Q: The target is an S-protein homolog from Acereae, and the sequence may be only one domain of it. The binder is a minibinder of 94 residues.
Target sequence: MNTENFVEARFYQNDATVKIYNDLGPDTTLMINCNSKNDDLGTHYLKYKQHLDWSFSLSIFGNTKYWCNMFWNNKRYENFYPFDMLRTNDGARGYRDYDLCDTCAWRITNDGGYRYHNKLNFEEWVKVYNW
Starting binder sequence: MKELIKAIKEVMKMKVGPKDDPITDQQKHILLVLILGLQKEAKKIKNEEKKIKQLEKLEKILDFIRGNEVTQEEYKKILKQLDEIAQEIEKALQ

Predicted starting complex, target first:
Amino acid sequence: MNTENFVEARFYQNDATVKIYNDLGPDTTLMINCNSKNDDLGTHYLKYKQHLDWSFSLSIFGNTKYWCNMFWNNKRYENFYPFDMLRTNDGARGYRDYDLCDTCAWRITNDGGYRYHNKLNFEEWVKVYNW
Amino acid sequence: MKELIKAIKEVMKMKVGPKDDPITDQQKHILLVLILGLQKEAKKIKNEEKKIKQLEKLEKILDFIRGNEVTQEEYKKILKQLDEIAQEIEKALQ
């Protein structure tokens, strides 16, 4: 394998976006801090129905993941992963209630974290996290 | 689309491990990025029947990858399947 073939494979990349919505109710502000290996996205305070979103390049040889810590009222949830293609949720490999996403939308509710699932014209919010 | 097909073919040229060994995390990541790209292209297909057919093929491969410990042999077969799907999507987009 020469350098040109390696460079050509690396040239292919996708764009991906994470969107995190506060769906906790009209009087609840979500404090959220998200990180990747190389970036601290800072602390954000989201009022009800506000969202935090960011975009990044997803290369074929990358291993991009993000994790967030969240606080609202007197609750705390650490290590929420809004993007990690290799992660198995709930400890089970092949967890079937979510798909790959290029726009990974999440709703933070009082009972859990829900990811948007758009599969073959069937749209739904799938509960991925319990808290 | 041309870049995605080129990437699949370049990945198919890369060395793999012994046939019964599990794939590496790098190989799994490669498959997932390629599947995501093919899904994005398949969604552009105007013919609804052809679009659903390709998305269903990709979903079955994804379910297999996430539900099983994929071997090096299976990785090679999956890449060949992805290449074939890519050709079908490209034709359907014309």
How does the starting design sit?

A: Its second helix does most of the work. From that helix, the binder's Ile30, Leu32, Val33, Ile35 and Leu36 cover a greasy patch on the target that includes Leu58, Ile60, Met85 and Leu100. The binder's His29 hydrogen-bonds to the target's backbone at Ser59 and Gly62, and its Lys40 pairs with the target's Asp102. Helix 1 touches the target's Tyr12, while helix 3 reaches the target's Lys119, Leu120 and Tyr98. These structures and outcomes are all calculated; none has been measured.

Q: The first design makes three changes: V33A and I35F in helix 2, and E48M in helix 3. How does it fare?

A: It is computed to be unfavorable, so the reference stays as it was. Val33 touches the target's Tyr12, Leu58, Ile60 and Met85, but Ala33 keeps only Ile60. Phe35 still meets the target's Leu100, as Ile35 does, while Met48 loses a hydrogen bond to the target's Asn121. The smaller Ala33 probably leaves greasy surface uncovered, though the three changes can't be separated.

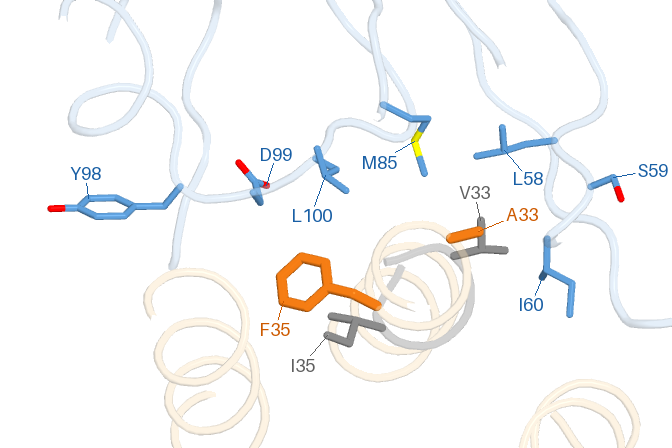
V33A and I35F beside the target's Leu58, Ile60, Met85 and Leu100, with the old side chains gray, the new ones orange and the target's residues blue. Each close-up shows one of several predicted models, with close polar atoms joined by dashes; the discussion ignores those that don't recur across predictions.

Q: Next come K6D in helix 1, K40H in helix 2 and E56K in helix 3. What do they do together?

A: Predicted affinity hardly moves, and the reference is kept. Lys6 and Lys40 give up salt bridges with the target's Glu8 and Asp102, and Lys40 also loses its hydrogen bond to the target's Asn14. His40 only grazes Asp102, and Lys56 finds no lasting partner. Perhaps these charge pairs, exposed to water, add little here.

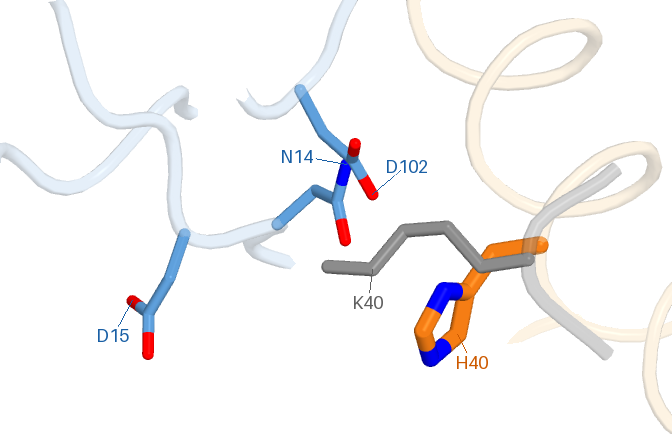
K40H beside the target's Asn14, Asp15 and Asp102.

Q: What about D25F at the start of helix 2, together with E48R in helix 3?

A: This design is computed to be neutral, so neither change is carried forward. Asp25 rests on the target's Leu86, yet Phe25 meets it only lightly. Arg48 keeps the hydrogen bond to the target's Asn121 that Glu48 makes. An aromatic ring at 25 evidently doesn't guarantee better cover of Leu86.

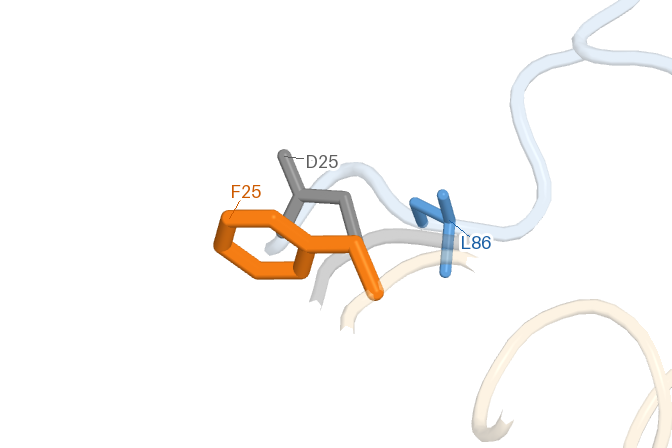
D25F beside the target's Leu86.

Q: Now Q26E and V33F, both in helix 2?

A: This pair is computed to be favorable, and both changes enter the reference. Phe33 lies against the target's Asn14, Leu58, Ser59 and Ile60, and its backbone hydrogen-bonds to Asn14. Glu26 stays against the target's Phe61 but drops Gln26's hydrogen bond to the backbone there. The larger, greasy Phe33 likely suits this patch, though the pair is only tested together.

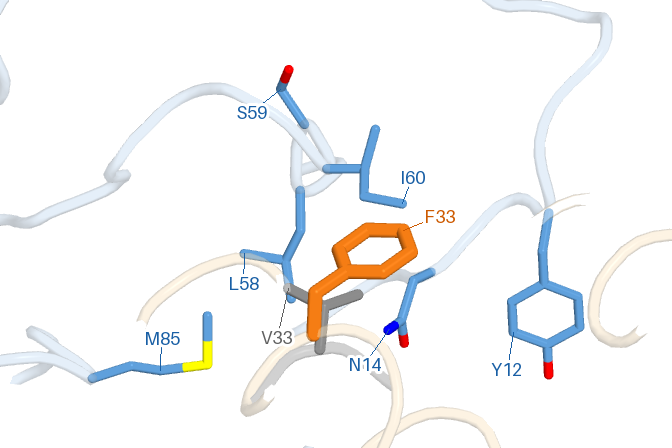
V33F beside the target's Tyr12, Asn14, Leu58, Ser59, Ile60 and Met85.

Q: R66D swaps a positive side chain for a negative one in helix 3. What follows?

A: Predicted affinity stays about level, and Arg66 remains in the reference. Arg66 lies against the target's Tyr95, Arg96 and Asp99. Asp66 instead meets Arg96, Asp97 and Tyr98 and hydrogen-bonds to the backbone of Asp97, whose own negative charge sits close by. The new hydrogen bond and the nearby like charge may offset each other.

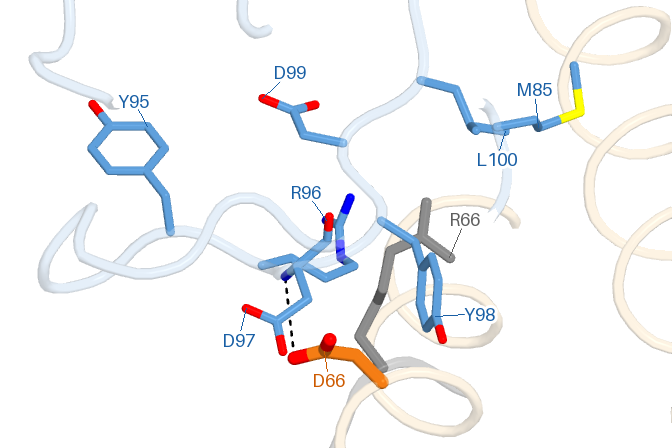
R66D beside the target's Tyr95, Arg96, Asp97, Tyr98 and Asp99.

Q: And E41Y, further along helix 2?

A: It is computed to be neutral, so it isn't adopted. Glu41 has no steady partner on the target, and Tyr41 manages only a light touch on the target's Tyr12. With so little contact either way, a small effect is unsurprising.

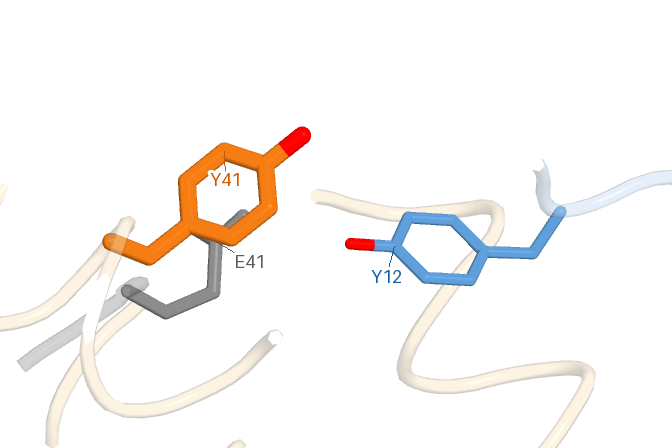
E41Y beside the target's Tyr12.

Q: L32I, in the middle of helix 2, keeps the side chain the same size and just as greasy. Does it matter?

A: Predicted affinity falls by a large margin, and Leu32 stays. Both Leu32 and Ile32 rest on the target's Met85 and Leu100, and nearby residues even gain contacts. The contacts therefore don't explain the drop. A different side-chain shape may fit less well.

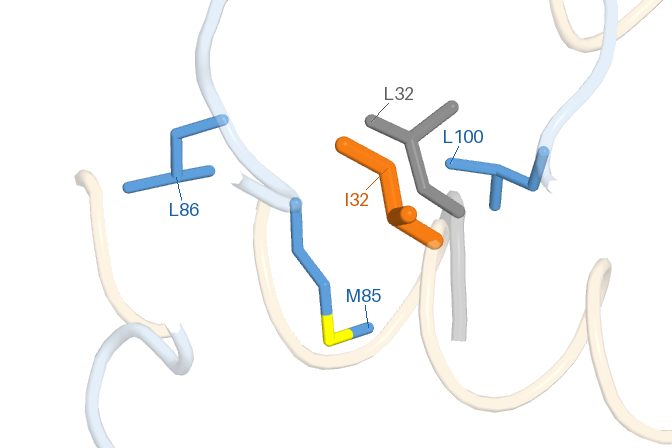
L32I beside the target's Met85, Leu86 and Leu100.

Q: What if the same position takes a much larger ring, L32W?

A: That is computed to be unfavorable too, and the reference is unchanged. Trp32 holds on to the target's Leu100 but loses Met85, and the neighboring Lys28 comes away from the target's Leu86. Trp32 is probably too bulky for the space Leu32 fills.

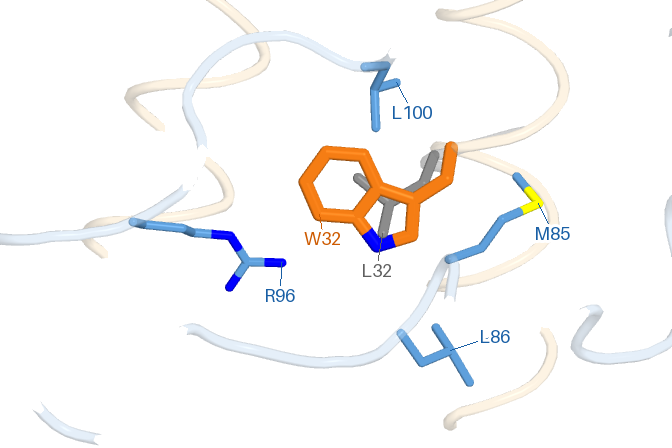
L32W beside the target's Met85, Leu86, Arg96 and Leu100.

Q: Suppose L32W comes with E59W in helix 3?

A: Predicted affinity falls again, and neither change is kept. This time Trp32 touches both Met85 and Leu100 on the target, as Leu32 does. Trp59 still lies over the target's Lys119 but can't form the salt bridge that Glu59 makes. The pair doesn't show how much each change contributes, though L32W is also unfavorable alone.

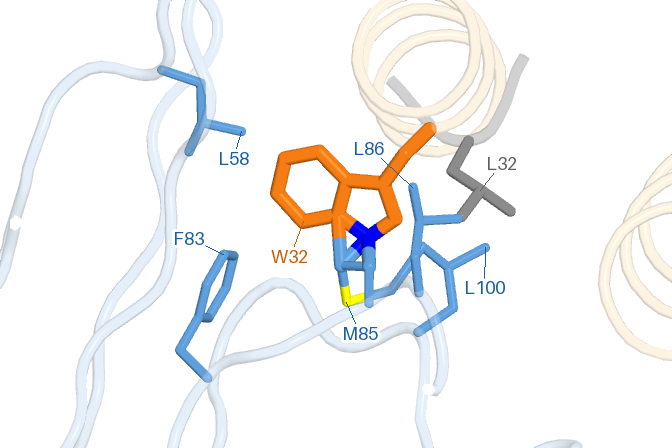
L32W, from the design that also carries E59W, beside the target's Leu58, Phe83, Met85, Leu86 and Leu100.

Q: The next design combines D25E and H29N in helix 2 with E56I in helix 3. What is the verdict?

A: It is computed to be favorable, and all three changes join the reference. Glu25 keeps Asp25's contact with the target's Leu86. Asn29 hydrogen-bonds to the target's backbone at Ser59 and Ile60, where His29 uses Ile60 and Gly62. Ile56 settles on the target's Leu120, which Glu56 only brushes. A greasy side chain plausibly suits Leu120 better than a charged one, but no single change can claim the gain.

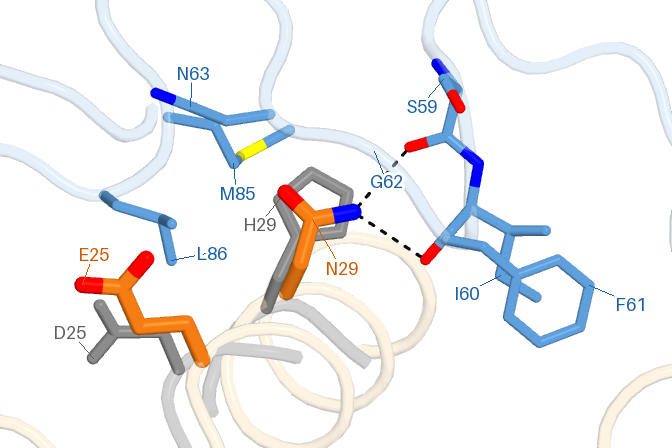
D25E and H29N beside the target's Ser59, Ile60, Phe61, Gly62, Met85 and Leu86.

Q: I30A trims a greasy side chain in helix 2. What does that do?

A: Predicted affinity rises, and Ala30 enters the reference. Ile30 touches the target's Ile60 and Phe61. Ala30 keeps Phe61, and its backbone now hydrogen-bonds with the backbone of Ile60, while Asn29 also gains contact with Phe61. The smaller side chain may let the two backbones come together. As the only change, I30A accounts for the gain.

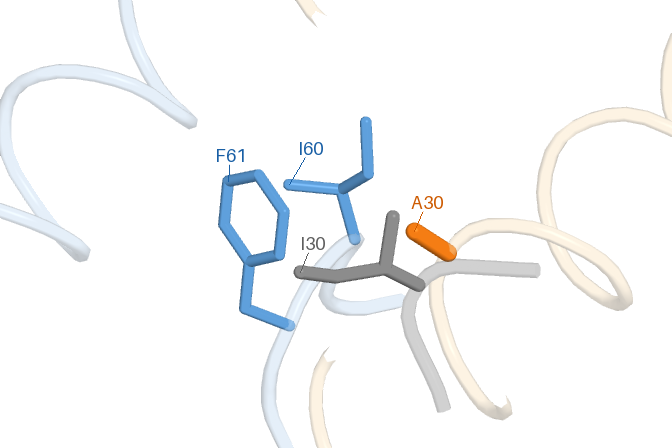
I30A beside the target's Ile60 and Phe61.

Q: Then V11M in helix 1 and I56P in helix 3?

A: This design is computed to be unfavorable, so both are dropped. Met11 touches the target's Ile60 slightly, no better than Val11 does. Pro56 still rests on the target's Leu120, but Glu59 loses its salt bridge with the target's Lys119, and Arg66 leaves the target's Arg87. Proline tends to disturb helices, which may contribute, though the two changes aren't separated.

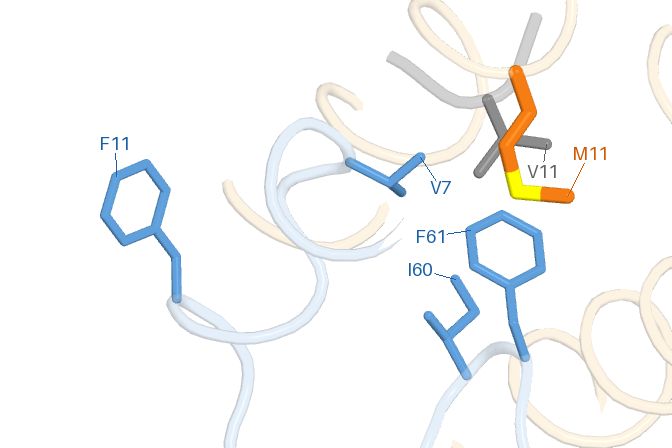
V11M beside the target's Val7, Phe11, Ile60 and Phe61.

Q: K28Q in helix 2 and E59V in helix 3 each remove a charge. How does that turn out?

A: Predicted affinity is about the same, and the reference stands. Gln28 stays on the target's Leu86, as Lys28 does. Val59 gives up the contact and salt bridge with the target's Lys119 for a slight touch on Leu120, while Leu62 picks up the target's Asp99. The lost salt bridge may be worth little here.

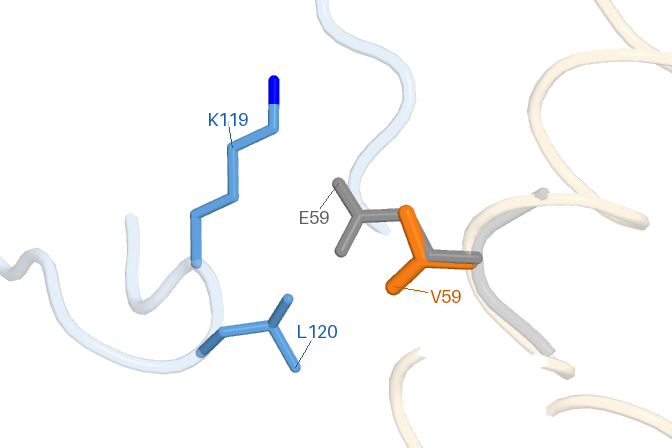
E59V beside the target's Lys119 and Leu120.

Q: K40F puts a greasy ring near the end of helix 2. Is it tolerated?

A: It is computed to be unfavorable, and Lys40 stays. In the current reference Lys40 hydrogen-bonds to the target's Asn14 and to the backbone of Asp15, and it lies against Asp102. Phe40 only skims Tyr12 and Asp102. A greasy ring is probably a poor match for such polar surroundings.

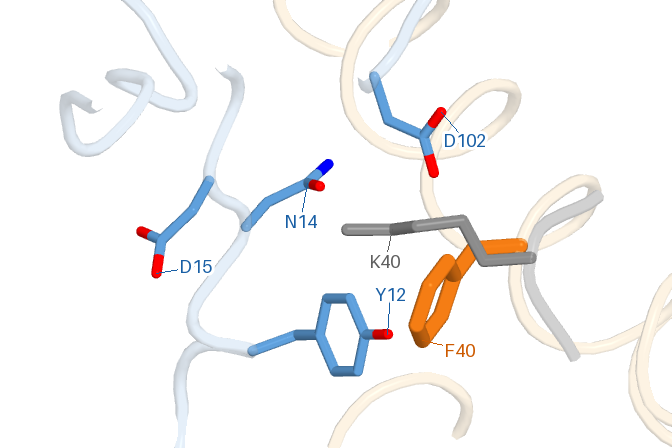
K40F beside the target's Tyr12, Asn14, Asp15 and Asp102.

Q: Two helix 3 changes follow, L55F and R66T. Do they shift anything?

A: Not noticeably: the design is computed to be neutral and isn't adopted. Phe55 covers the target's Leu120 just as Leu55 does. Arg66 hydrogen-bonds to the target's backbone at Tyr98 and sits near the like charge of Arg87. Thr66 loses both but still touches Tyr98. Losing a good contact and a poor one together may leave little net effect.

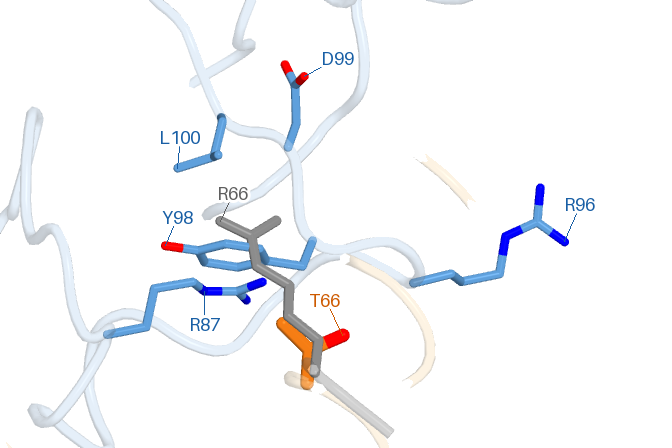
R66T beside the target's Arg87, Arg96, Tyr98, Asp99 and Leu100.

Q: What of three changes in helix 2 at once: E26Y, L32F and L36V?

A: Predicted affinity falls, and none is kept. Tyr26 stays on the target's Phe61, and Phe32 touches Met85, Leu86 and Leu100, more of the target than Leu32 reaches. Val36 meets Leu58 and Leu100 but lets go of Cys101 and Asp102. The shorter Val36 may cover less at that edge, though the blame can't be divided among the three.

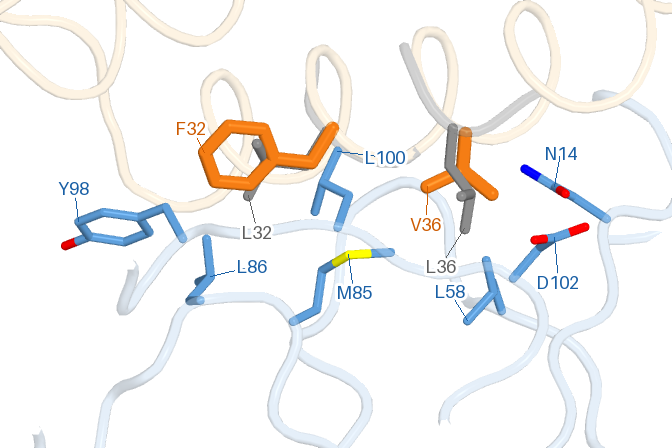
L32F and L36V beside the target's Asn14, Leu58, Met85, Leu86, Leu100 and Asp102.

Q: Q39M, also in helix 2?

A: It is computed to be neutral, so Gln39 remains. Gln39 has only a faint contact with the target's Leu100, and Met39 has no steady one. The position seems to lie at the margin of the interface.

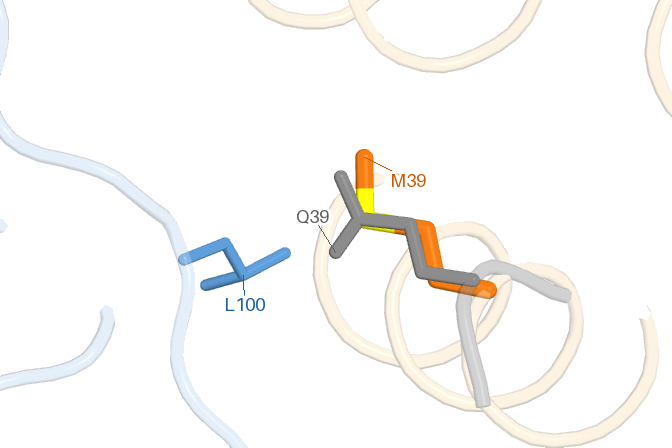
Q39M beside the target's Leu100.

Q: A7W adds a large ring in helix 1, alongside L32V in helix 2. What happens?

A: Predicted affinity falls by a large margin, and the reference is untouched. Trp7 gains firm contact with the target's Tyr12 and Ile60, and Val32 touches Met85 and Leu100, but Ile35 loses Leu100. Added contact clearly isn't enough here. The bulk of Trp7 may fit badly, and the shorter Val32 may matter too; the pair can't say which.

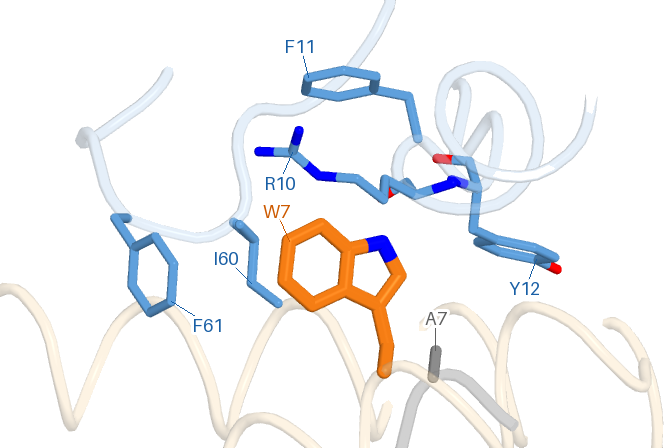
A7W beside the target's Arg10, Phe11, Tyr12, Ile60 and Phe61.

Q: And I56V, a slightly smaller greasy side chain in helix 3?

A: Predicted affinity stays about level, and Ile56 is retained. Val56 meets the target's Leu120 more lightly than Ile56 does. Losing a little greasy surface seems to cost little at this spot.

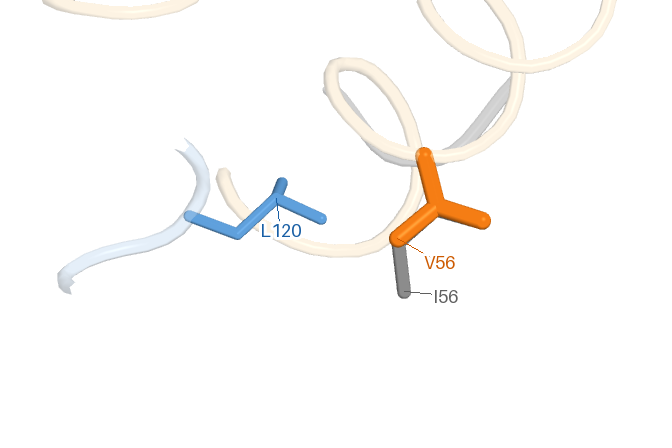
I56V beside the target's Leu120.

Q: Which design ends up best, then?

A: The best is the reference carrying Q26E, V33F, D25E, H29N, E56I and I30A. Its predicted affinity is far above the starting design's, and its modelled interface is confident. Whether it really binds remains unknown.
Final binder sequence: MKELIKAIKEVMKMKVGPKDDPITEEQKNALLFLILGLQKEAKKIKNEEKKIKQLIKLEKILDFIRGNEVTQEEYKKILKQLDEIAQEIEKALQ

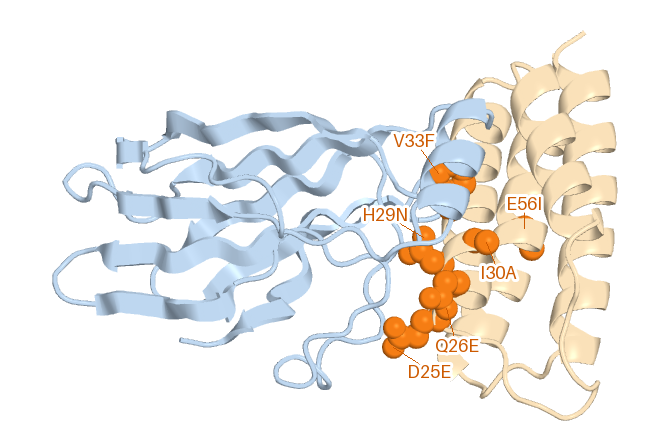
The whole final complex, with the target pale blue, the binder pale orange and the side chains that differ from the start shown as orange spheres.

Q: What does this target want from a binder?

A: The predictions favor a second helix that carries most of the interface. Leu32 is its most sensitive position: every design that replaces it is computed to be unfavorable, whether with Ile or Trp alone, or with Trp, Phe or Val in company. Keep Leu there, even when a substitute seems to make the same contacts.

At 33, a large greasy side chain looks best against the target's Leu58 and Ile60. Phe33 appears in a favorable design and Ala33 in an unfavorable one, though both come with other changes. At 30, small is better: Ala alone raises predicted affinity and brings a backbone hydrogen bond with the target's Ile60. At 29, a polar side chain that can reach the target's backbone is a sensible choice, and Asn29 belongs to a favorable trio.

Position 40 should stay polar, since Phe40 alone is unfavorable, while His40 is tolerated in a mixed design. Leu36 is worth keeping, though the evidence against Val36 is mixed with other changes.

In helix 3, a greasy side chain at 56 suits the target's Leu120. Ile and Val rank alike there, while proline appears only in an unfavorable pair. Positions 39, 41 and 66 look forgiving, so they offer little to gain from the changes tried.

Above all, avoid judging a change by contact alone. Trp7 gains contacts in a design that fares far worse, and Ile32 keeps its contacts yet loses heavily. On this target, the predictions favor good fit over sheer bulk.